Client: My target is a phage integrase family protein from Pseudomonadota: MALTDIKIRQARAASKPIKLADSNGLYIEVKPNGSKLWRYRYRIAGKENVFAIGEYPKVSLHAARLARDNARALVRKGTHPAQARRREIAQTVEEAREPLKPSLTNGSTRRRDSGCPATTLRYPA

My starting design is a 68-residue minibinder: SSRRARRFALFMNVLQKLRAGQRLSSRDRRIFRYWMQQPRGRRAFNHFLNVVRGGAAADAAADAAADQ

Predicted structure:
Amino acid sequence: MALTDIKIRQARAASKPIKLADSNGLYIEVKPNGSKLWRYRYRIAGKENVFAIGEYPKVSLHAARLARDNARALVRKGTHPAQARRREIAQTVEEAREPLKPSLTNGSTRRRDSGCPATTLRYPA
Amino acid sequence: SSRRARRFALFMNVLQKLRAGQRLSSRDRRIFRYWMQQPRGRRAFNHFLNVVRGGAAADAAADAAADQ
Repeated sequence: MALTDIKIRQARAASKPIKLADSNGLYIEVKPNGSKLWRYRYRIAGKENVFAIGEYPKVSLHAARLARDNARALVRKGTHPAQARRREIAQTVEEAREPLKPSLTNGSTRRRDSGCPATTLRYPA
Repeated sequence: SSRRARRFALFMNVLQKLRAGQRLSSRDRRIFRYWMQQPRGRRAFNHFLNVVRGGAAADAAADAAADQ
């Protein structure tokens, strides 16, 4: 049974958390304090695992489904989604701290850079 | 100002890809680098990290509970 925003907004837990399933391992856990947390349940090597995606409504139903689909693809390759996310974030932060190499930007982007925010070292608004 | 708001939305899309565990394109990484040089971008990223870290703590607690 697929979730809807209406079902999520109206969901309330009394004394115990409740779980509302979407599809393909995605569910939302509704806690008595009102918190609503997106989670993805999966298995690797026979062991059940849970991947925390984020909190509704900051993470929308649509965003949670995208995160679930990407996590599912990683699981099919035997990769734990939380580890992959940590690695990608760390790599992205480290690359953002590194100086740009001027020679690489000078020669390679002259013809087809319409989809990239310029070849310059800045992205002016 | 709609152009500036649209460019910041591109940064928010990059953060959504990171939350989803997606690999970033070269363009995504350049957008990220640009906005990390801006105070607004750094603030948005710090908020994003808090959300992700809160979820990671919940993962650890859920795993411990499942093992019991």

Where does it sit?

Consultant: Its three helices lie against the target's helical stretch from R85 to A96 and reach toward the strand around target A52. The structures and binding effects here are computed, not measured, and may be mistaken.

Client: Binder D63, in helix 3, only grazes target V50. What's the likely effect of D63->A?

Consultant: Likely no real change. Alanine makes no lasting contact, so the aspartate probably contributes little in this pose. The starting design remains the baseline.

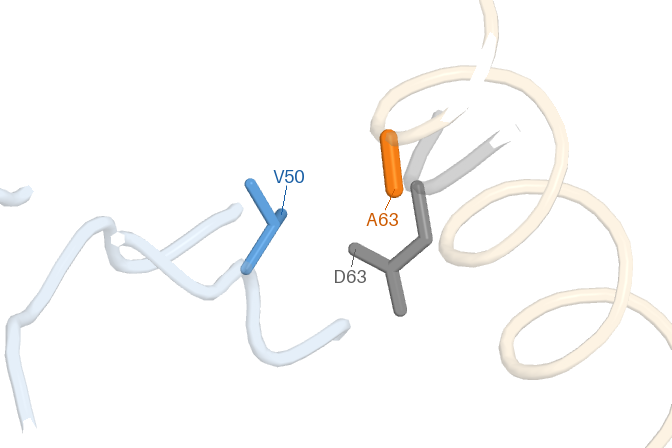
D63->A beside target V50, with the old side chain gray, the new one orange and target residues blue. Each close-up shows one of several predicted models, with close polar atoms joined by dashes; some don't hold up in repeat predictions, and the text doesn't count them.

Client: Binder F32, in helix 2, rests on target T92, V93 and A96. Does F32->L weaken binding?

Consultant: Yes, severely, by prediction. No reliable pose emerges. Leucine is hydrophobic too, but may be too small to cover those three residues as the ring does.

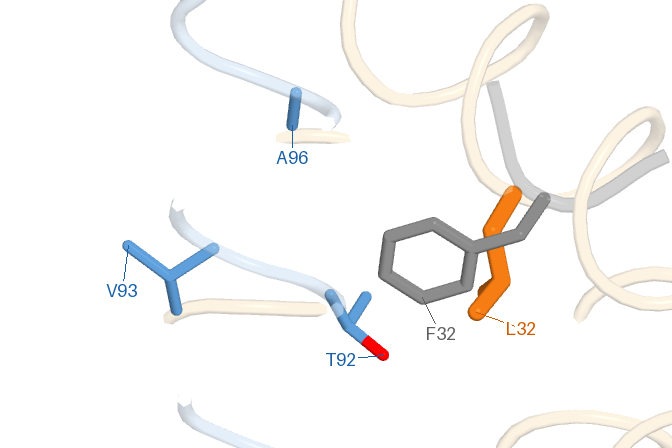
F32->L with target T92, V93 and A96.

Client: Binder L18, in helix 1, lies against target E88 and I89, and binder V52, in helix 3, against target R85. Do L18->W and V52->I together weaken the interaction?

Consultant: Yes, the modelled interaction is far weaker, with no dependable placement. Both swaps add bulk and could crowd the target helix, but I can't single out either.

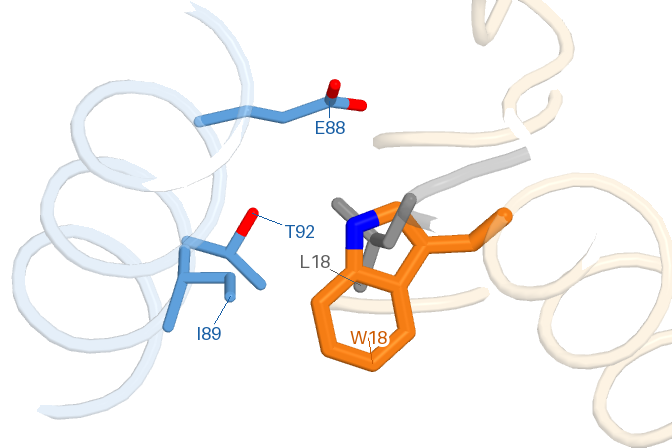
L18->W with target E88, I89 and T92.

Client: In helix 2, binder R29 forms salt bridges with target E88 and E95, while Y34 has no stable contact. What is the expected affinity change for R29->N with Y34->H?

Consultant: A decrease is expected. The pose shifts, N29 merely brushes target T92 and E95, and H34 stays unengaged. Losing the salt bridges is the plausible cause, though the second swap may contribute.

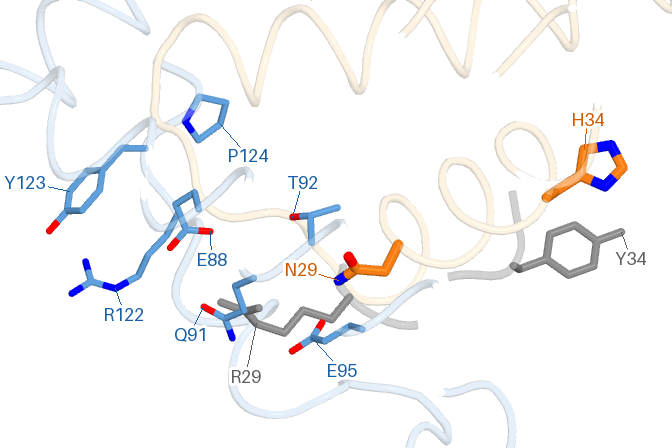
R29->N and Y34->H, with target residues including E88, T92 and E95.

Client: Binder G21, in the loop after helix 1, hardly reaches target L74 and R85. What's the likely effect of G21->L?

Consultant: Likely a large gain, making this the baseline. The pose shifts, and L21 nestles against target F51, A71 and R85 while its backbone hydrogen-bonds to target N70. Binder F45 also picks up target I89. Leucine seems to fill a largely hydrophobic hollow that glycine leaves empty.

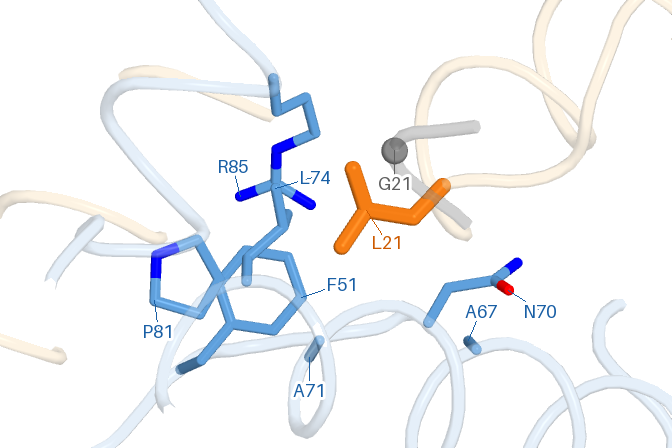
G21->L with target residues including F51, N70, A71 and R85.

Client: On either side, binder A20 skims target I53, V59 and A67, and binder Q22 skims target A63. Do A20->S and Q22->L weaken binding?

Consultant: No, they are predicted to strengthen it, and both join the baseline. S20 hydrogen-bonds to the backbone of target I53, L22 settles on target L66 and A67, and binder L21 gains target P81. Either the new polar bond or the added nonpolar burial could be responsible.

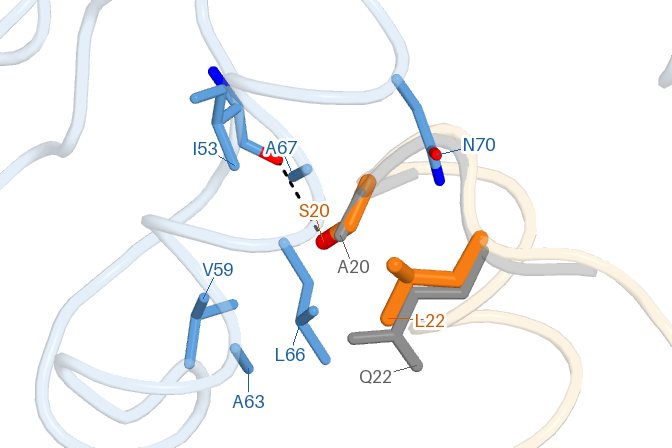
A20->S and Q22->L with target residues including I53, L66 and A67.

Client: Binder R29 still pairs with target E88 and E95, and binder A58, in helix 3, lightly touches target R39. Does R29->G with A58->H weaken the interaction?

Consultant: Yes, greatly, in the model, which finds no convincing pose. Glycine gives up the salt bridges and can destabilize a helix, while histidine adds bulk near target R39. Either might do the damage.

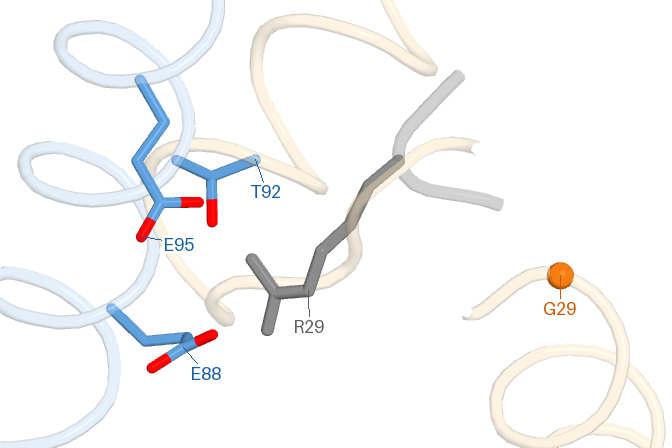
R29->G overlaid on the baseline pose, with target E88, T92 and E95.

Client: Binder L21 contacts target F51, P81 and R85, with its backbone bonded to target N70. What affinity change is expected for L21->F?

Consultant: A large predicted decrease. The ring keeps target F51 and R85 and reaches L74 and A84, but the P81 contact and N70 bond disappear. The hollow apparently suits a branched side chain better than a broad, flat one.

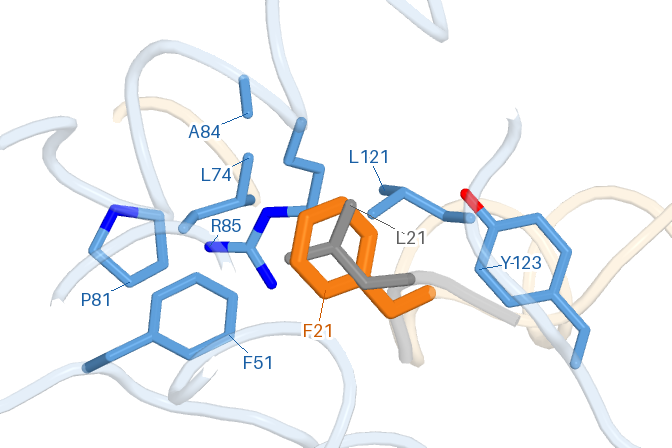
L21->F with target residues including F51, L74, P81, A84 and R85.

Client: Binder D59, in helix 3, sits on target A52 and hydrogen-bonds to its backbone. What's the likely effect of D59->E?

Consultant: Likely little change, so D59 stays. Glutamate keeps those contacts, adds target V50 and F51, and forms a salt bridge with target R39. The extra contacts bring no evident benefit, perhaps because exposed ion pairs compete with water.

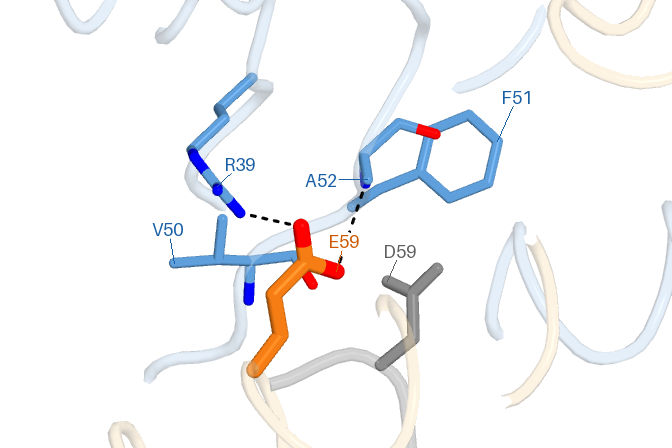
D59->E with target R39, V50, F51 and A52, the old binder overlaid on the new pose.

Client: Binder G55 and A56, in the same helix, make only glancing contact with target A52. Does G55->D with A56->E weaken binding?

Consultant: No, computed binding improves, and this becomes the baseline. D55 leans on target A52 and forms a salt bridge with target R85, E56 forms one with target R86, and binder A62 gains target V50. Two acids facing two arginines is a plausible explanation, though their shares are unknown.

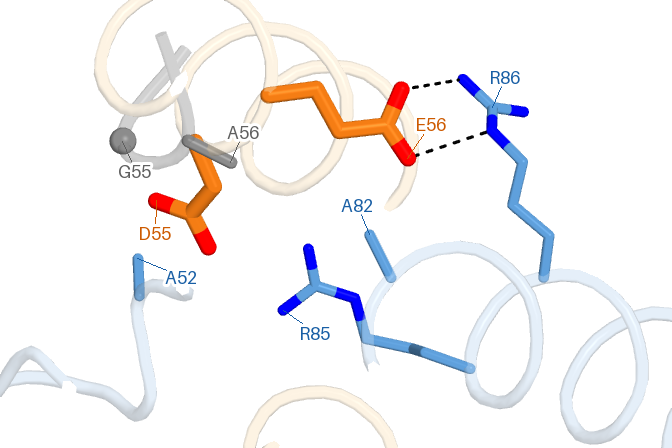
G55->D and A56->E with target A52, A82, R85 and R86.

Client: Binder F48, also in helix 3, presses on target I89. Does F48->W weaken the interaction?

Consultant: Yes, it is predicted to. Tryptophan still meets target I89, but binder L18 loses that residue, binder L21 loses target L74, and the bridge from binder D55 to target R85 breaks. Binder R53 also comes near the like-charged target R86. The larger ring seems to unsettle the surrounding fit.

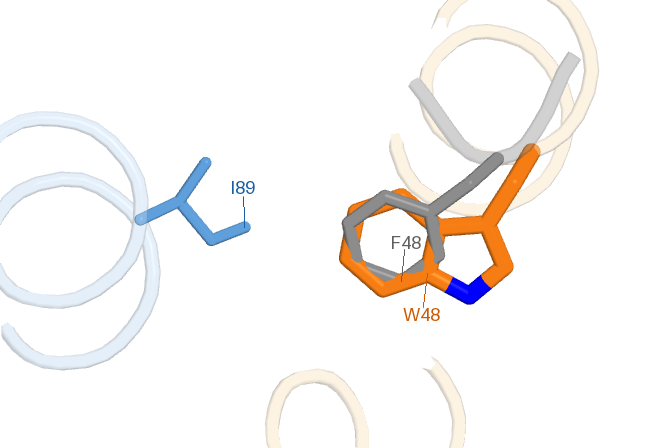
F48->W with target I89.

Client: Binder D59 now lies along target V50, F51 and A52, keeping its hydrogen bond. What is the expected affinity change for D59->W combined with F48->W, at the I89 contact?

Consultant: A steep expected decrease, with no credible pose. F48->W alone costs less, so W59 probably adds harm, perhaps by replacing a hydrogen-bonding acid with a bulky ring.

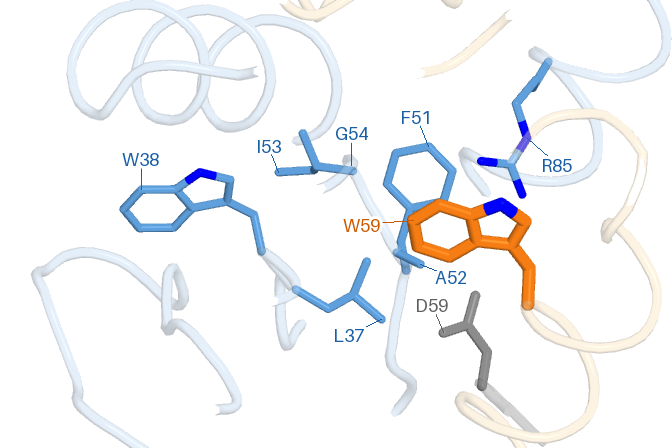
D59->W overlaid on the baseline pose, with target residues including F51 and A52.

Client: Binder D67, near the end of helix 3, has no persistent target contact. What's the likely effect of D67->E?

Consultant: Likely a large loss, with the binder no longer placed reliably. The contacts don't explain why so mild a swap does this.

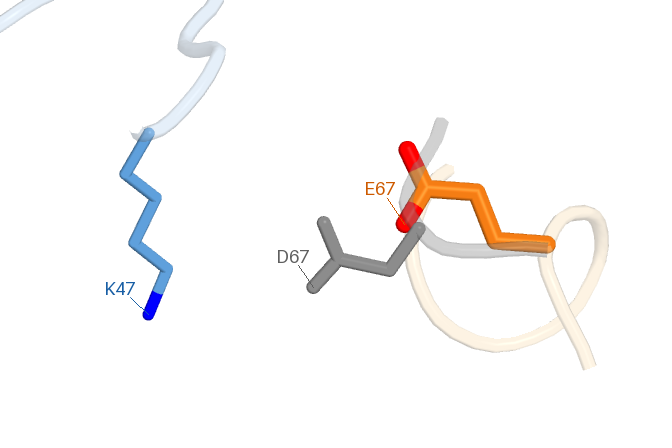
D67->E overlaid on the baseline pose, with target K47.

Client: Binder R33, in helix 2, lies across target A96 and L100. Does R33->Q weaken binding?

Consultant: Yes, predicted binding drops sharply, and the pose is uncertain. Glutamine may lack the reach to cover those residues, and it also removes a positive charge.

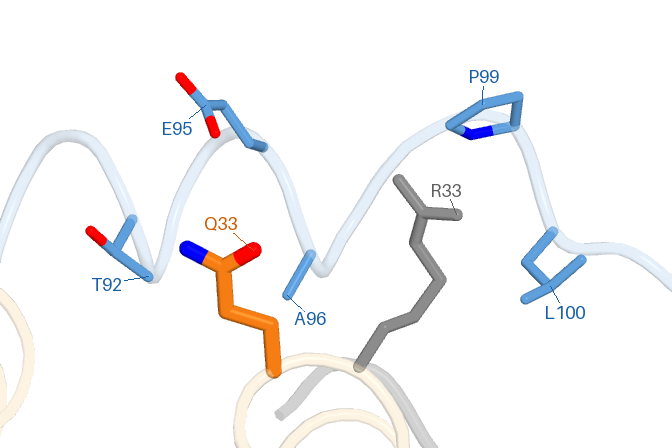
R33->Q overlaid on the baseline pose, with target residues including A96 and L100.

Client: Binder A58 just brushes target R39. Does A58->E weaken the interaction?

Consultant: Yes, the model weakens it greatly and gives no trustworthy pose. An acid beside an arginine sounds attractive, but there may be room only for a small side chain.

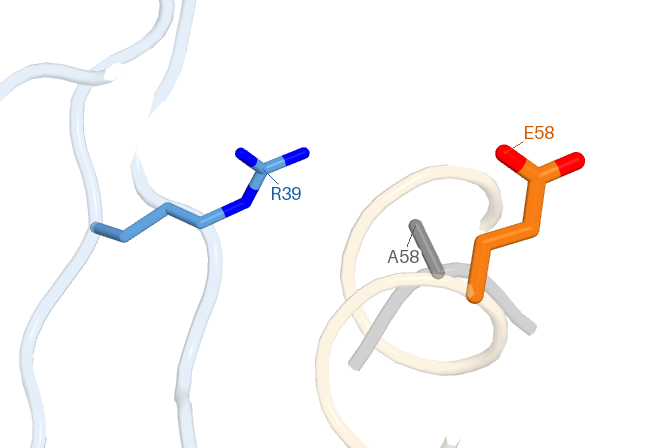
A58->E with target R39.

Client: Binder D59 bonds to the backbone of target A52, and binder A62, a turn along, rests on target V50. What affinity change is expected for D59->L with A62->W?

Consultant: A large predicted decrease, without a settled pose. Leucine's side chain cannot hydrogen-bond, and tryptophan may crowd the strand. The two effects can't be separated.

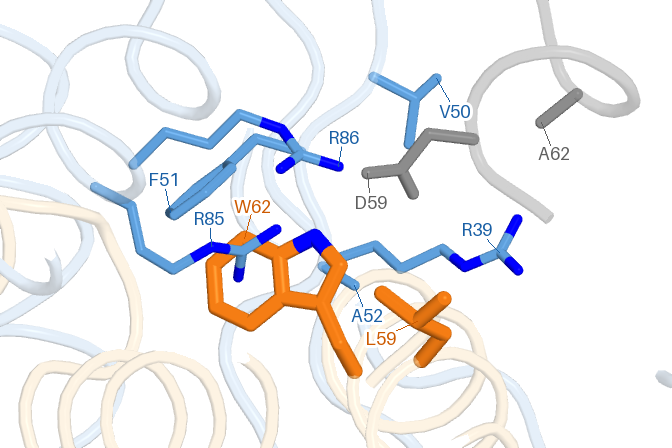
D59->L and A62->W overlaid on the baseline pose, with target residues including V50, F51 and A52.

Client: Binder R19, in helix 1, has a backbone hydrogen bond to target R85, and binder A58 is just within reach of target R39. What's the likely effect of R19->M with A58->K?

Consultant: Likely a heavy loss, and no clear pose. Methionine could keep a backbone bond, so suspicion falls on lysine, which is long and shares the charge of target R39. Every variant enlarging A58 fares badly, but R19->M isn't cleared.

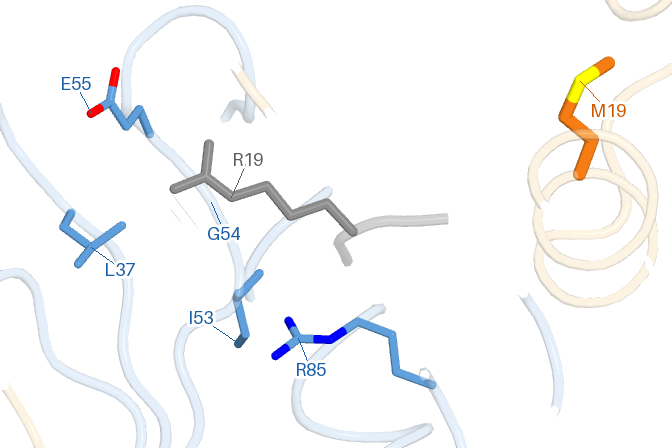
R19->M overlaid on the baseline pose, with target residues including I53, E55 and R85.

Client: Returning to binder R33, on target A96 and L100, does R33->L weaken binding?

Consultant: Yes, markedly, according to the prediction, and the placement is unreliable. Since polar glutamine and nonpolar leucine both fall short, arginine's length or charge probably matters.

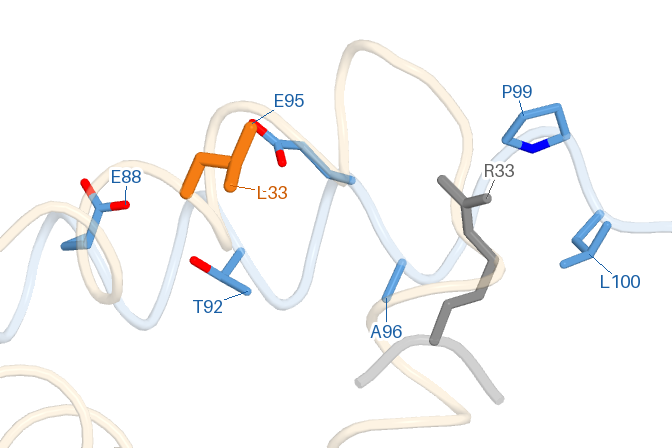
R33->L overlaid on the baseline pose, with target residues including E95, A96 and L100.

Client: Which design is best overall?

Consultant: The one carrying A20->S, G21->L, Q22->L, G55->D and A56->E. It is predicted to bind far better than the start, with a confidently modelled interface. Its sequence is: SSRRARRFALFMNVLQKLRSLLRLSSRDRRIFRYWMQQPRGRRAFNHFLNVVRGDEAADAAADAAADQ

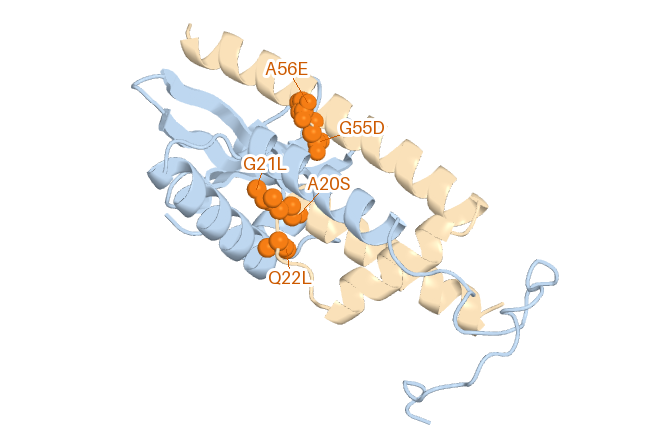
The final complex, with the target pale blue, the binder pale orange and the changed side chains as orange spheres.

Client: So what does this target want from a binder?

Consultant: The predictions favor leucine at binder position 21, tucked among target F51, L74, P81, A84 and R85. They favor flanking it with a small hydrogen-bonding residue at 20, for the target I53 backbone, and a nonpolar one at 22, for target L66 and A67.

Along the target helix from I89 to A96, they favor keeping binder L18, F32, F45 and F48 as a hydrophobic face. Binder R29 complements target E88 and E95, and binder R33 reaches target A96 and L100. In helix 3, they favor acids at binder 55 and 56, opposite target R85 and R86, and an acid at 59 for the target A52 backbone.

They disfavor larger rings at binder 21 and 48, leucine at 32, shorter replacements for R33, and enlarging A58. Variants that remove R29 or the acid at 59, or put tryptophan at 18 or 62, also fare poorly, though always alongside another swap. Binder D67 is best left alone, for reasons the contacts don't reveal.